Biochemist: The target is a DUF6455 domain-containing protein.

Target sequence: MLGDEARHFWMARSVARVMGLNLAEQMRRGRLRPEEYEVMVAACRGCALVEQCEKWLAEPRVQASTTPPGCRISGPLTRLRRAG

Starting minibinder: DEWIRLILRDGEYPIELEMPANMSPEILKYMKDVAKGKAEPPKYVIDAIKNFKKKAKEIEETVPPSEYYLKMLEAGDETDKELSELFLKYHN

Computed backbone of the complex, before any changes:
């Protein structure tokens, strides 16, 4: 996993953690398949709002209830949080 | 005890710091500035990032592709825990 893919792999994970989701745990529980996460990372790589997302991530928070506005992985993350 | 999360970025490999919400305002401002790129990270943060990069490289070299994503996420979790422990050690 290299370069831009690695950046967005970790960015998507960081958004999940701010929402209170642990994606390793979701994979261990069978709620998130590796193939699904690969699709999420690809969607995140296509995002036009990377700088806004990085600023959002840099703010200290107890927890966020939603993703940054316009986040392309909002759907999957919201589903995982509701299953939760 | 209420905890807050702050994402620290080193370009490619962001790591999460958990801090007590009642931490001294001076320390909170400093760590916020580090997260925003306005201040230099302390050595223990730099070292945590270096340690994570070693874990990630080992995973890339040794872990089957079918387990790769899970093992990488677990390494991130381990690094986040180590960082938060070091934070408390240096600021308690």
């Amino acid at each position: 996993m290299l370069g831009d893919e690695a950046r967005h792999f970790w960015m998507a994970r960081s958004v999940a953690r701010v929402m209170g989701l642990n994606l390793a745990e979701q994979m261990r529980r069978g709620r998130l398949r590796p193939e699904e996460y690969e699709v999420m990372v690809a969607a995140c790589r296509g995002c036009a709002l990377v700088e806004q997302c990085e600023k959002w991530l840099a703010e200290p928070r107890v927890q966020a209830s939603t993703t940054p506005p316009g986040c392309r992985i909002s759907g999957p993350l919201t589903r995982l949080r509701r299953a939760g | 005890d209420e905890w807050i999360r702050l994402i620290l970025r080193d370009g490619e490999y962001p790591i999460e710091l958990e801090m007590p919400a009642n931490m001294s305002p001076e320390i909170l401002k400093y760590m916020k500035d580090v997260a925003k790129g306005k201040a230099e990270p302390p050595k223990y943060v730099i070292d945590a990032i270096k340690n994570f990069k070693k874990k990630a490289k080992e995973i890339e070299e040794t872990v089957p592709p079918s387990e790769y994503y899970l093992k990488m996420l677990e390494a991130g979790d381990e690094t986040d825990k180590e960082l938060s422990e070091l934070f408390l050690k240096y600021h308690n």

All structures and binding changes here are computed predictions, unconfirmed by measurement.

The first round changes binder glutamate 60, which grazes target Met1, to arginine. Does that tend to improve or spoil binding?

Structural biologist: Neither, by prediction, so the starting design remains the incumbent. Arg60 finds no lasting partner. Binder Tyr68 loses target Met1, while binder Glu18 gains a salt bridge to target Arg17.

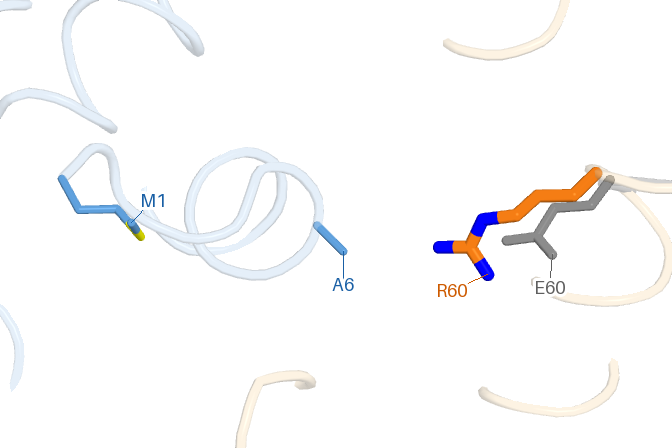
Glutamate 60 (gray) to arginine (orange), with target Met1 and Ala6 in blue. Dashes in these pictures mark polar contacts in a single prediction; the description keeps to bonds found in a majority of the models.

Biochemist: Binder Leu6 rests against target Pro60. If we change leucine 6 to isoleucine, which way does binding move?

Structural biologist: The prediction stays flat, so leucine remains. Ile6 also meets Pro60, suggesting either hydrophobic shape fits.

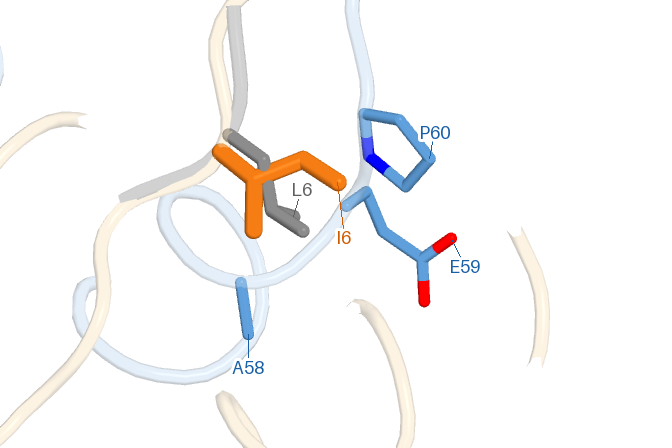
Leucine 6 to isoleucine, with target Ala58, Glu59 and Pro60.

Biochemist: Judge isoleucine 7 to tryptophan with glutamate 60 to lysine. Ile7 touches target Ser14, Val18 and Leu57, and Glu60 grazes Met1. Does binding drop?

Structural biologist: No, predicted binding holds steady, and neither is kept. Trp7 retains Leu57 but trades its other partners for target Glu54, perhaps an even exchange. Lys60 makes no stable contact, and binder Tyr68 again loses Met1.

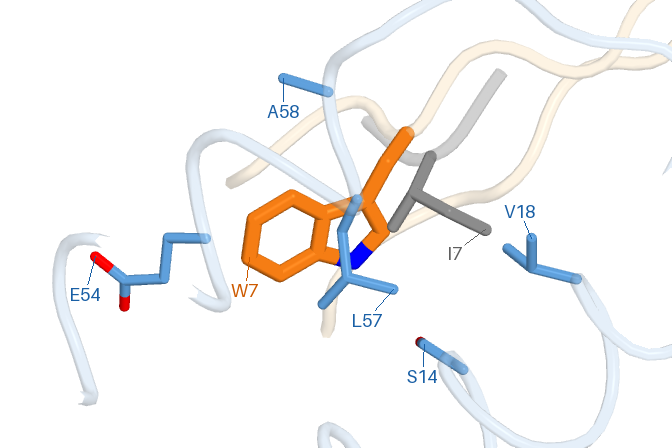
Isoleucine 7 to tryptophan, with target Ser14, Val18, Glu54 and Leu57.

Biochemist: Lys32, in the binder's first helix, lies against target Pro60. What would you expect from lysine 32 to threonine?

Structural biologist: Expect stronger binding, probably; this becomes the incumbent. Thr32 still touches Pro60, and binder Glu18 pairs with target Arg17. That bridge also appears in rounds without improvement, so the contacts leave the gain unexplained.

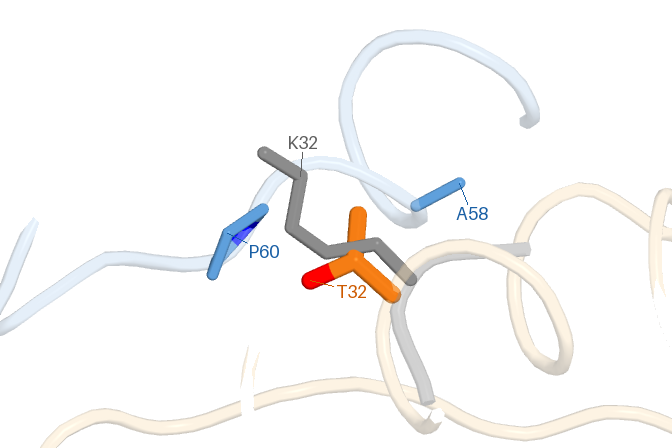
Lysine 32 to threonine, with target Ala58 and Pro60.

Biochemist: Glu12, in a binder loop, touches target Arg7. Is glutamate 12 to proline likely to make the binder stickier?

Structural biologist: No, modelled binding is about unchanged, so glutamate stays. Pro12 keeps Arg7 and adds target Ala6, suggesting the negative charge is dispensable.

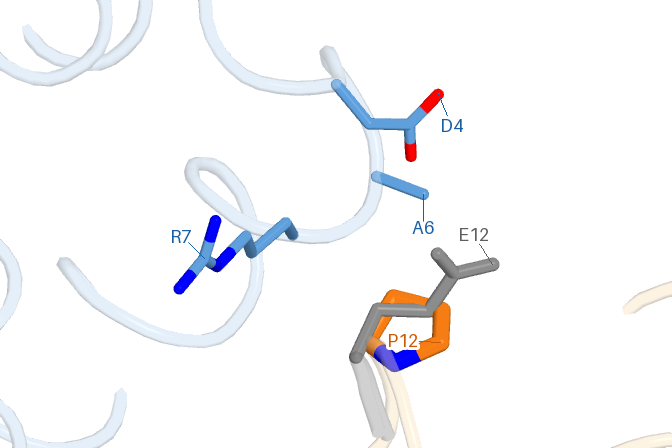
Glutamate 12 to proline, with target Asp4, Ala6 and Arg7.

Biochemist: Arg9, on the binder's first strand, leans on target Glu54. Should arginine 9 to asparagine go forward?

Structural biologist: It is optional, since predicted binding seems unaffected, and it is left out. Asn9 has no consistent partner, so the Glu54 contact probably contributes little.

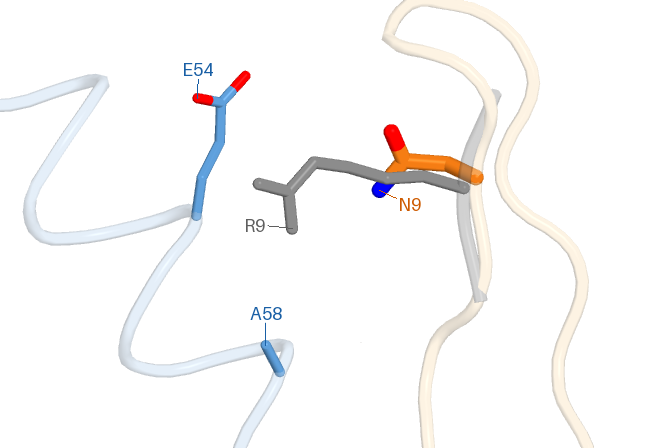
Arginine 9 to asparagine, with target Glu54 and Ala58.

Biochemist: Tyr69, in the binder's third helix, nestles among target Phe9, Met27, Pro34, Tyr37 and Glu38. Does tyrosine 69 to aspartate improve or spoil binding?

Structural biologist: It is predicted to spoil it badly, and is rejected. The complex cannot be modelled reliably, so its contacts are unknown. Presumably a short, charged side chain cannot replace an aromatic ring on this largely hydrophobic patch, especially beside Glu38.

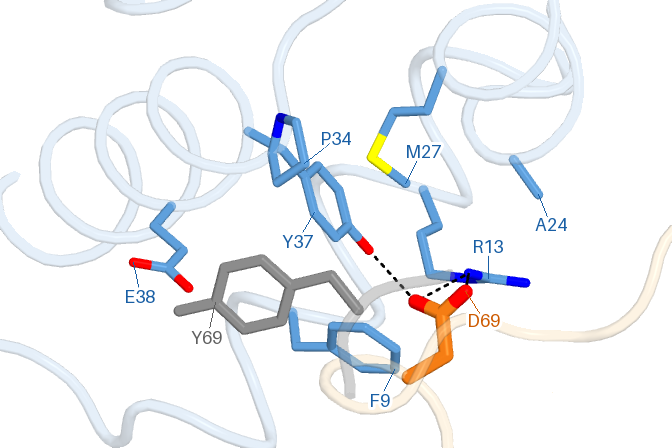
Tyrosine 69 to aspartate, with target Phe9, Met27, Pro34, Tyr37 and Glu38.

Biochemist: Phe52, in the binder's second helix, meets target Trp10. Where does phenylalanine 52 to tryptophan send binding?

Structural biologist: Far downward in the prediction, so phenylalanine stays. Trp52 still reaches Trp10, but the binder sits differently on the target. The larger ring may not fit the original arrangement.

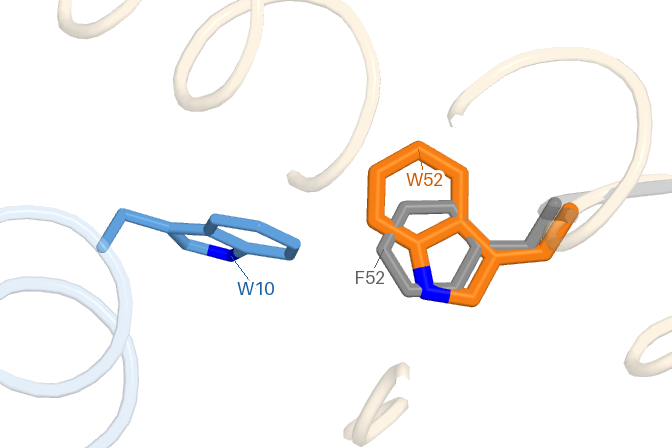
Phenylalanine 52 to tryptophan, with target Trp10 and the old binder overlaid on the new pose.

Biochemist: Judge tryptophan 3 to lysine with arginine 5 to lysine. Trp3 brushes target Arg61 and Val62. Arg5 sits near the like-charged target Arg17, hydrogen-bonds to the backbones of Arg17 and Val62, and pairs backbone to backbone with Arg61. Does binding drop?

Structural biologist: No, predicted binding climbs, and both join the incumbent. Lys3 remains peripheral. Lys5 keeps the Arg61 bond, loses the other two and lies against Arg17, so the like charges stay close. These contacts offer no clear reason, and neither substitution can be credited alone.

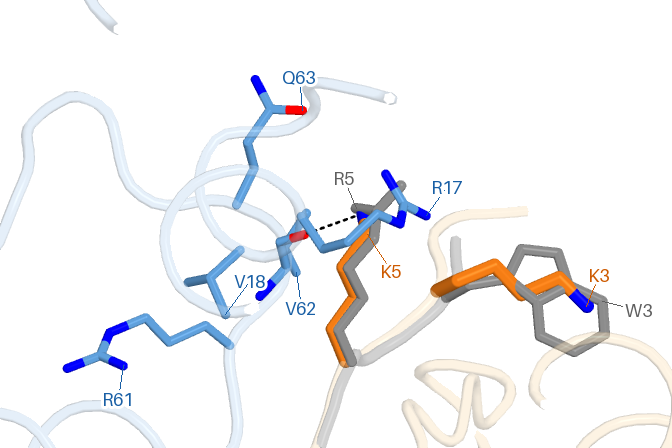
Arginine 5 and tryptophan 3 to lysines, with target Arg17, Arg61 and Val62.

Biochemist: Glu16, on the binder's second strand, forms a salt bridge with target Arg17. What would you expect from glutamate 16 to histidine?

Structural biologist: Expect roughly unchanged binding, so glutamate remains. His16 still touches Arg17 and hydrogen-bonds to target Ser14, while binder Asp80 gains a bridge to Arg17. These may offset the lost charge pair.

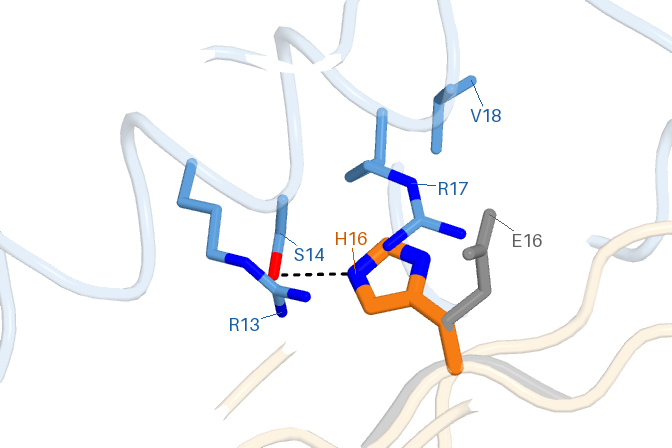
Glutamate 16 to histidine, with target Ser14 and Arg17.

Biochemist: Binder Glu2 touches target Val62, while Asp77, in the third helix, bridges to target Arg13 and hydrogen-bonds to Asn22. Is glutamate 2 to lysine with aspartate 77 to proline likely to make the binder stickier?

Structural biologist: No, it is predicted to be far less sticky, and both are discarded. Lys2 has no settled contact, and Pro77 only skims Arg13. Proline removes the polar interactions and may distort the helix, though the two substitutions' effects cannot be separated.

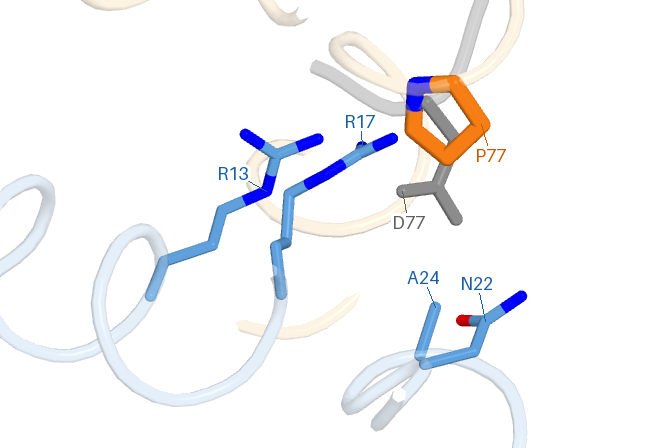
Aspartate 77 to proline, with target Arg13 and Asn22.

Biochemist: On the same helix, Glu74 forms a salt bridge with target Arg28. Should glutamate 74 to phenylalanine go forward?

Structural biologist: No, it seems to undermine predicted binding. Phe74 rests on target Ala24 instead, and binder Tyr69 loses target Met27, among other lapsed contacts. The new hydrophobic contact probably cannot repay the lost bridge.

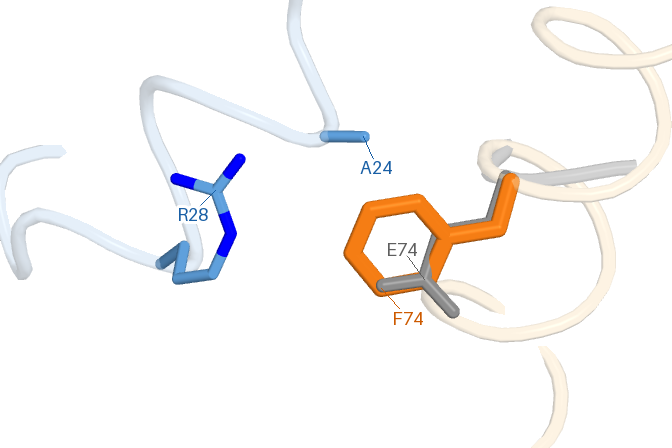
Glutamate 74 to phenylalanine, with target Ala24 and Arg28.

Biochemist: Binder Ile4 touches target Pro60 and Arg61, and binder Leu73 sits among target Phe9, Arg13, Leu23, Ala24 and Met27. Does isoleucine 4 to methionine with leucine 73 to aspartate improve or spoil binding?

Structural biologist: It tends to spoil modelled binding, so neither stays. Met4 keeps the same partners. Asp73 gains a salt bridge to Arg13 and a hydrogen bond to target Tyr37, but loses Phe9, Leu23 and Met27. Putting charge into that hydrophobic patch is the likelier cause, although it is not isolated.

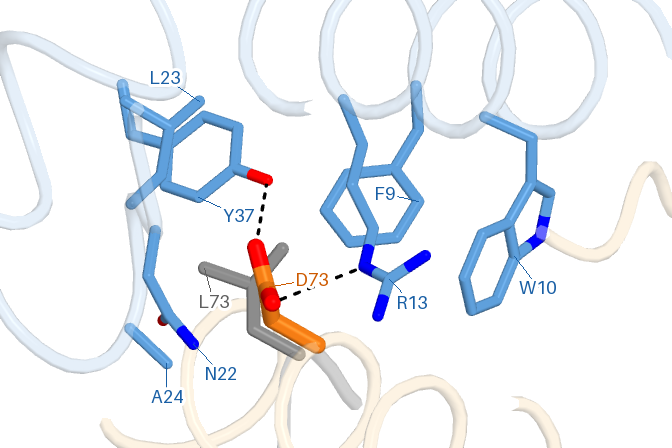
Leucine 73 to aspartate, with target Phe9, Arg13, Leu23, Ala24 and Tyr37.

Biochemist: Suppose the incumbent acquires leucine 6 to methionine and glutamate 12 to valine, at positions touching target Pro60 and Arg7 respectively. Which way does binding move?

Structural biologist: Probably nowhere, according to the prediction, and neither is adopted. Both new residues keep those partners, again suggesting tolerant positions.

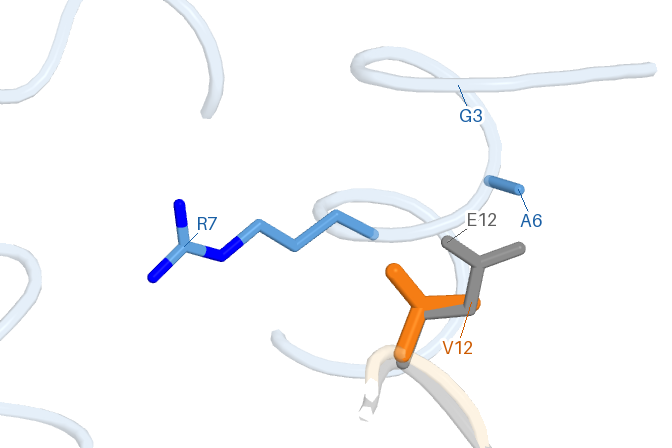
Glutamate 12 to valine, with target Gly3, Ala6 and Arg7.

Biochemist: Judge lysine 5 to methionine. Binder Lys5 lies against the positive target Arg17 and shares a backbone hydrogen bond with target Arg61. Does binding drop?

Structural biologist: Yes, predicted binding drops, so lysine stays. Met5 keeps the backbone bond but leaves Arg17. Removing a like charge might seem helpful, and that packing disappears harmlessly in other rounds, so the contacts do not explain the decline.

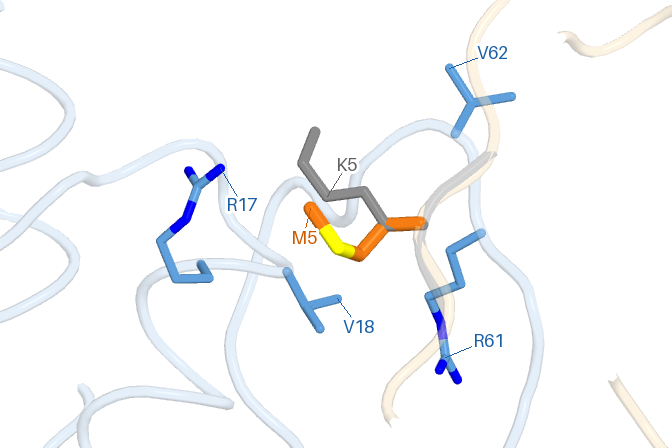
Lysine 5 to methionine, with target Arg17, Val18 and Arg61.

Biochemist: Pro14, on the binder's second strand, touches target Trp10. What would you expect from proline 14 to phenylalanine?

Structural biologist: Expect stronger binding, probably, and a new incumbent. Phe14 keeps Trp10 and also reaches target Met11, Glu54 and Leu57. The ring plausibly covers a mostly hydrophobic surface that proline is too small to span.

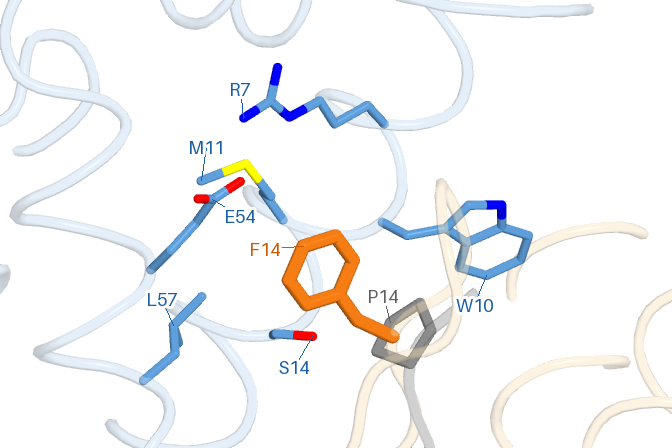
Proline 14 to phenylalanine, with target Trp10, Met11, Glu54 and Leu57.

Biochemist: Which design is best overall?

Structural biologist: The one combining tryptophan 3 to lysine, arginine 5 to lysine, proline 14 to phenylalanine and lysine 32 to threonine. It is predicted to bind far better than the start, with a confidently modelled interface.

Final sequence: DEKIKLILRDGEYFIELEMPANMSPEILKYMTDVAKGKAEPPKYVIDAIKNFKKKAKEIEETVPPSEYYLKMLEAGDETDKELSELFLKYHN

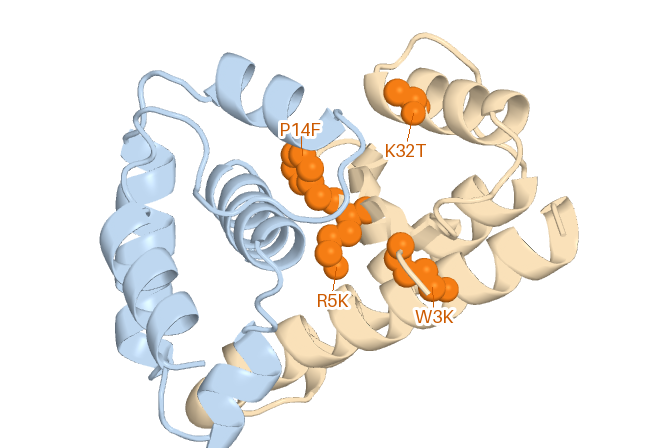
The final complex, with the target pale blue, the binder pale orange and substituted side chains as orange spheres.

Biochemist: What does this target want from a binder?

Structural biologist: The predictions favor hydrophobic coverage of two patches. Binder Tyr69 and Leu73 cover the area around target Phe9 and Met27, while binder Phe14 and Phe52 meet target Trp10. Nearby, they favor acidic binder residues, with Glu74 facing target Arg28 and Asp77 facing target Arg13. They also prefer threonine to lysine at binder position 32 and lysine to methionine at 5, for unclear reasons.

Binder positions 6, 7, 9, 12, 16 and 60 tolerate the substitutions tried, without clear gain. The predictions argue against aspartate at 69, tryptophan at 52 and phenylalanine at 74. Aspartate at 73 and proline at 77 also look worth avoiding, though that evidence comes from paired substitutions.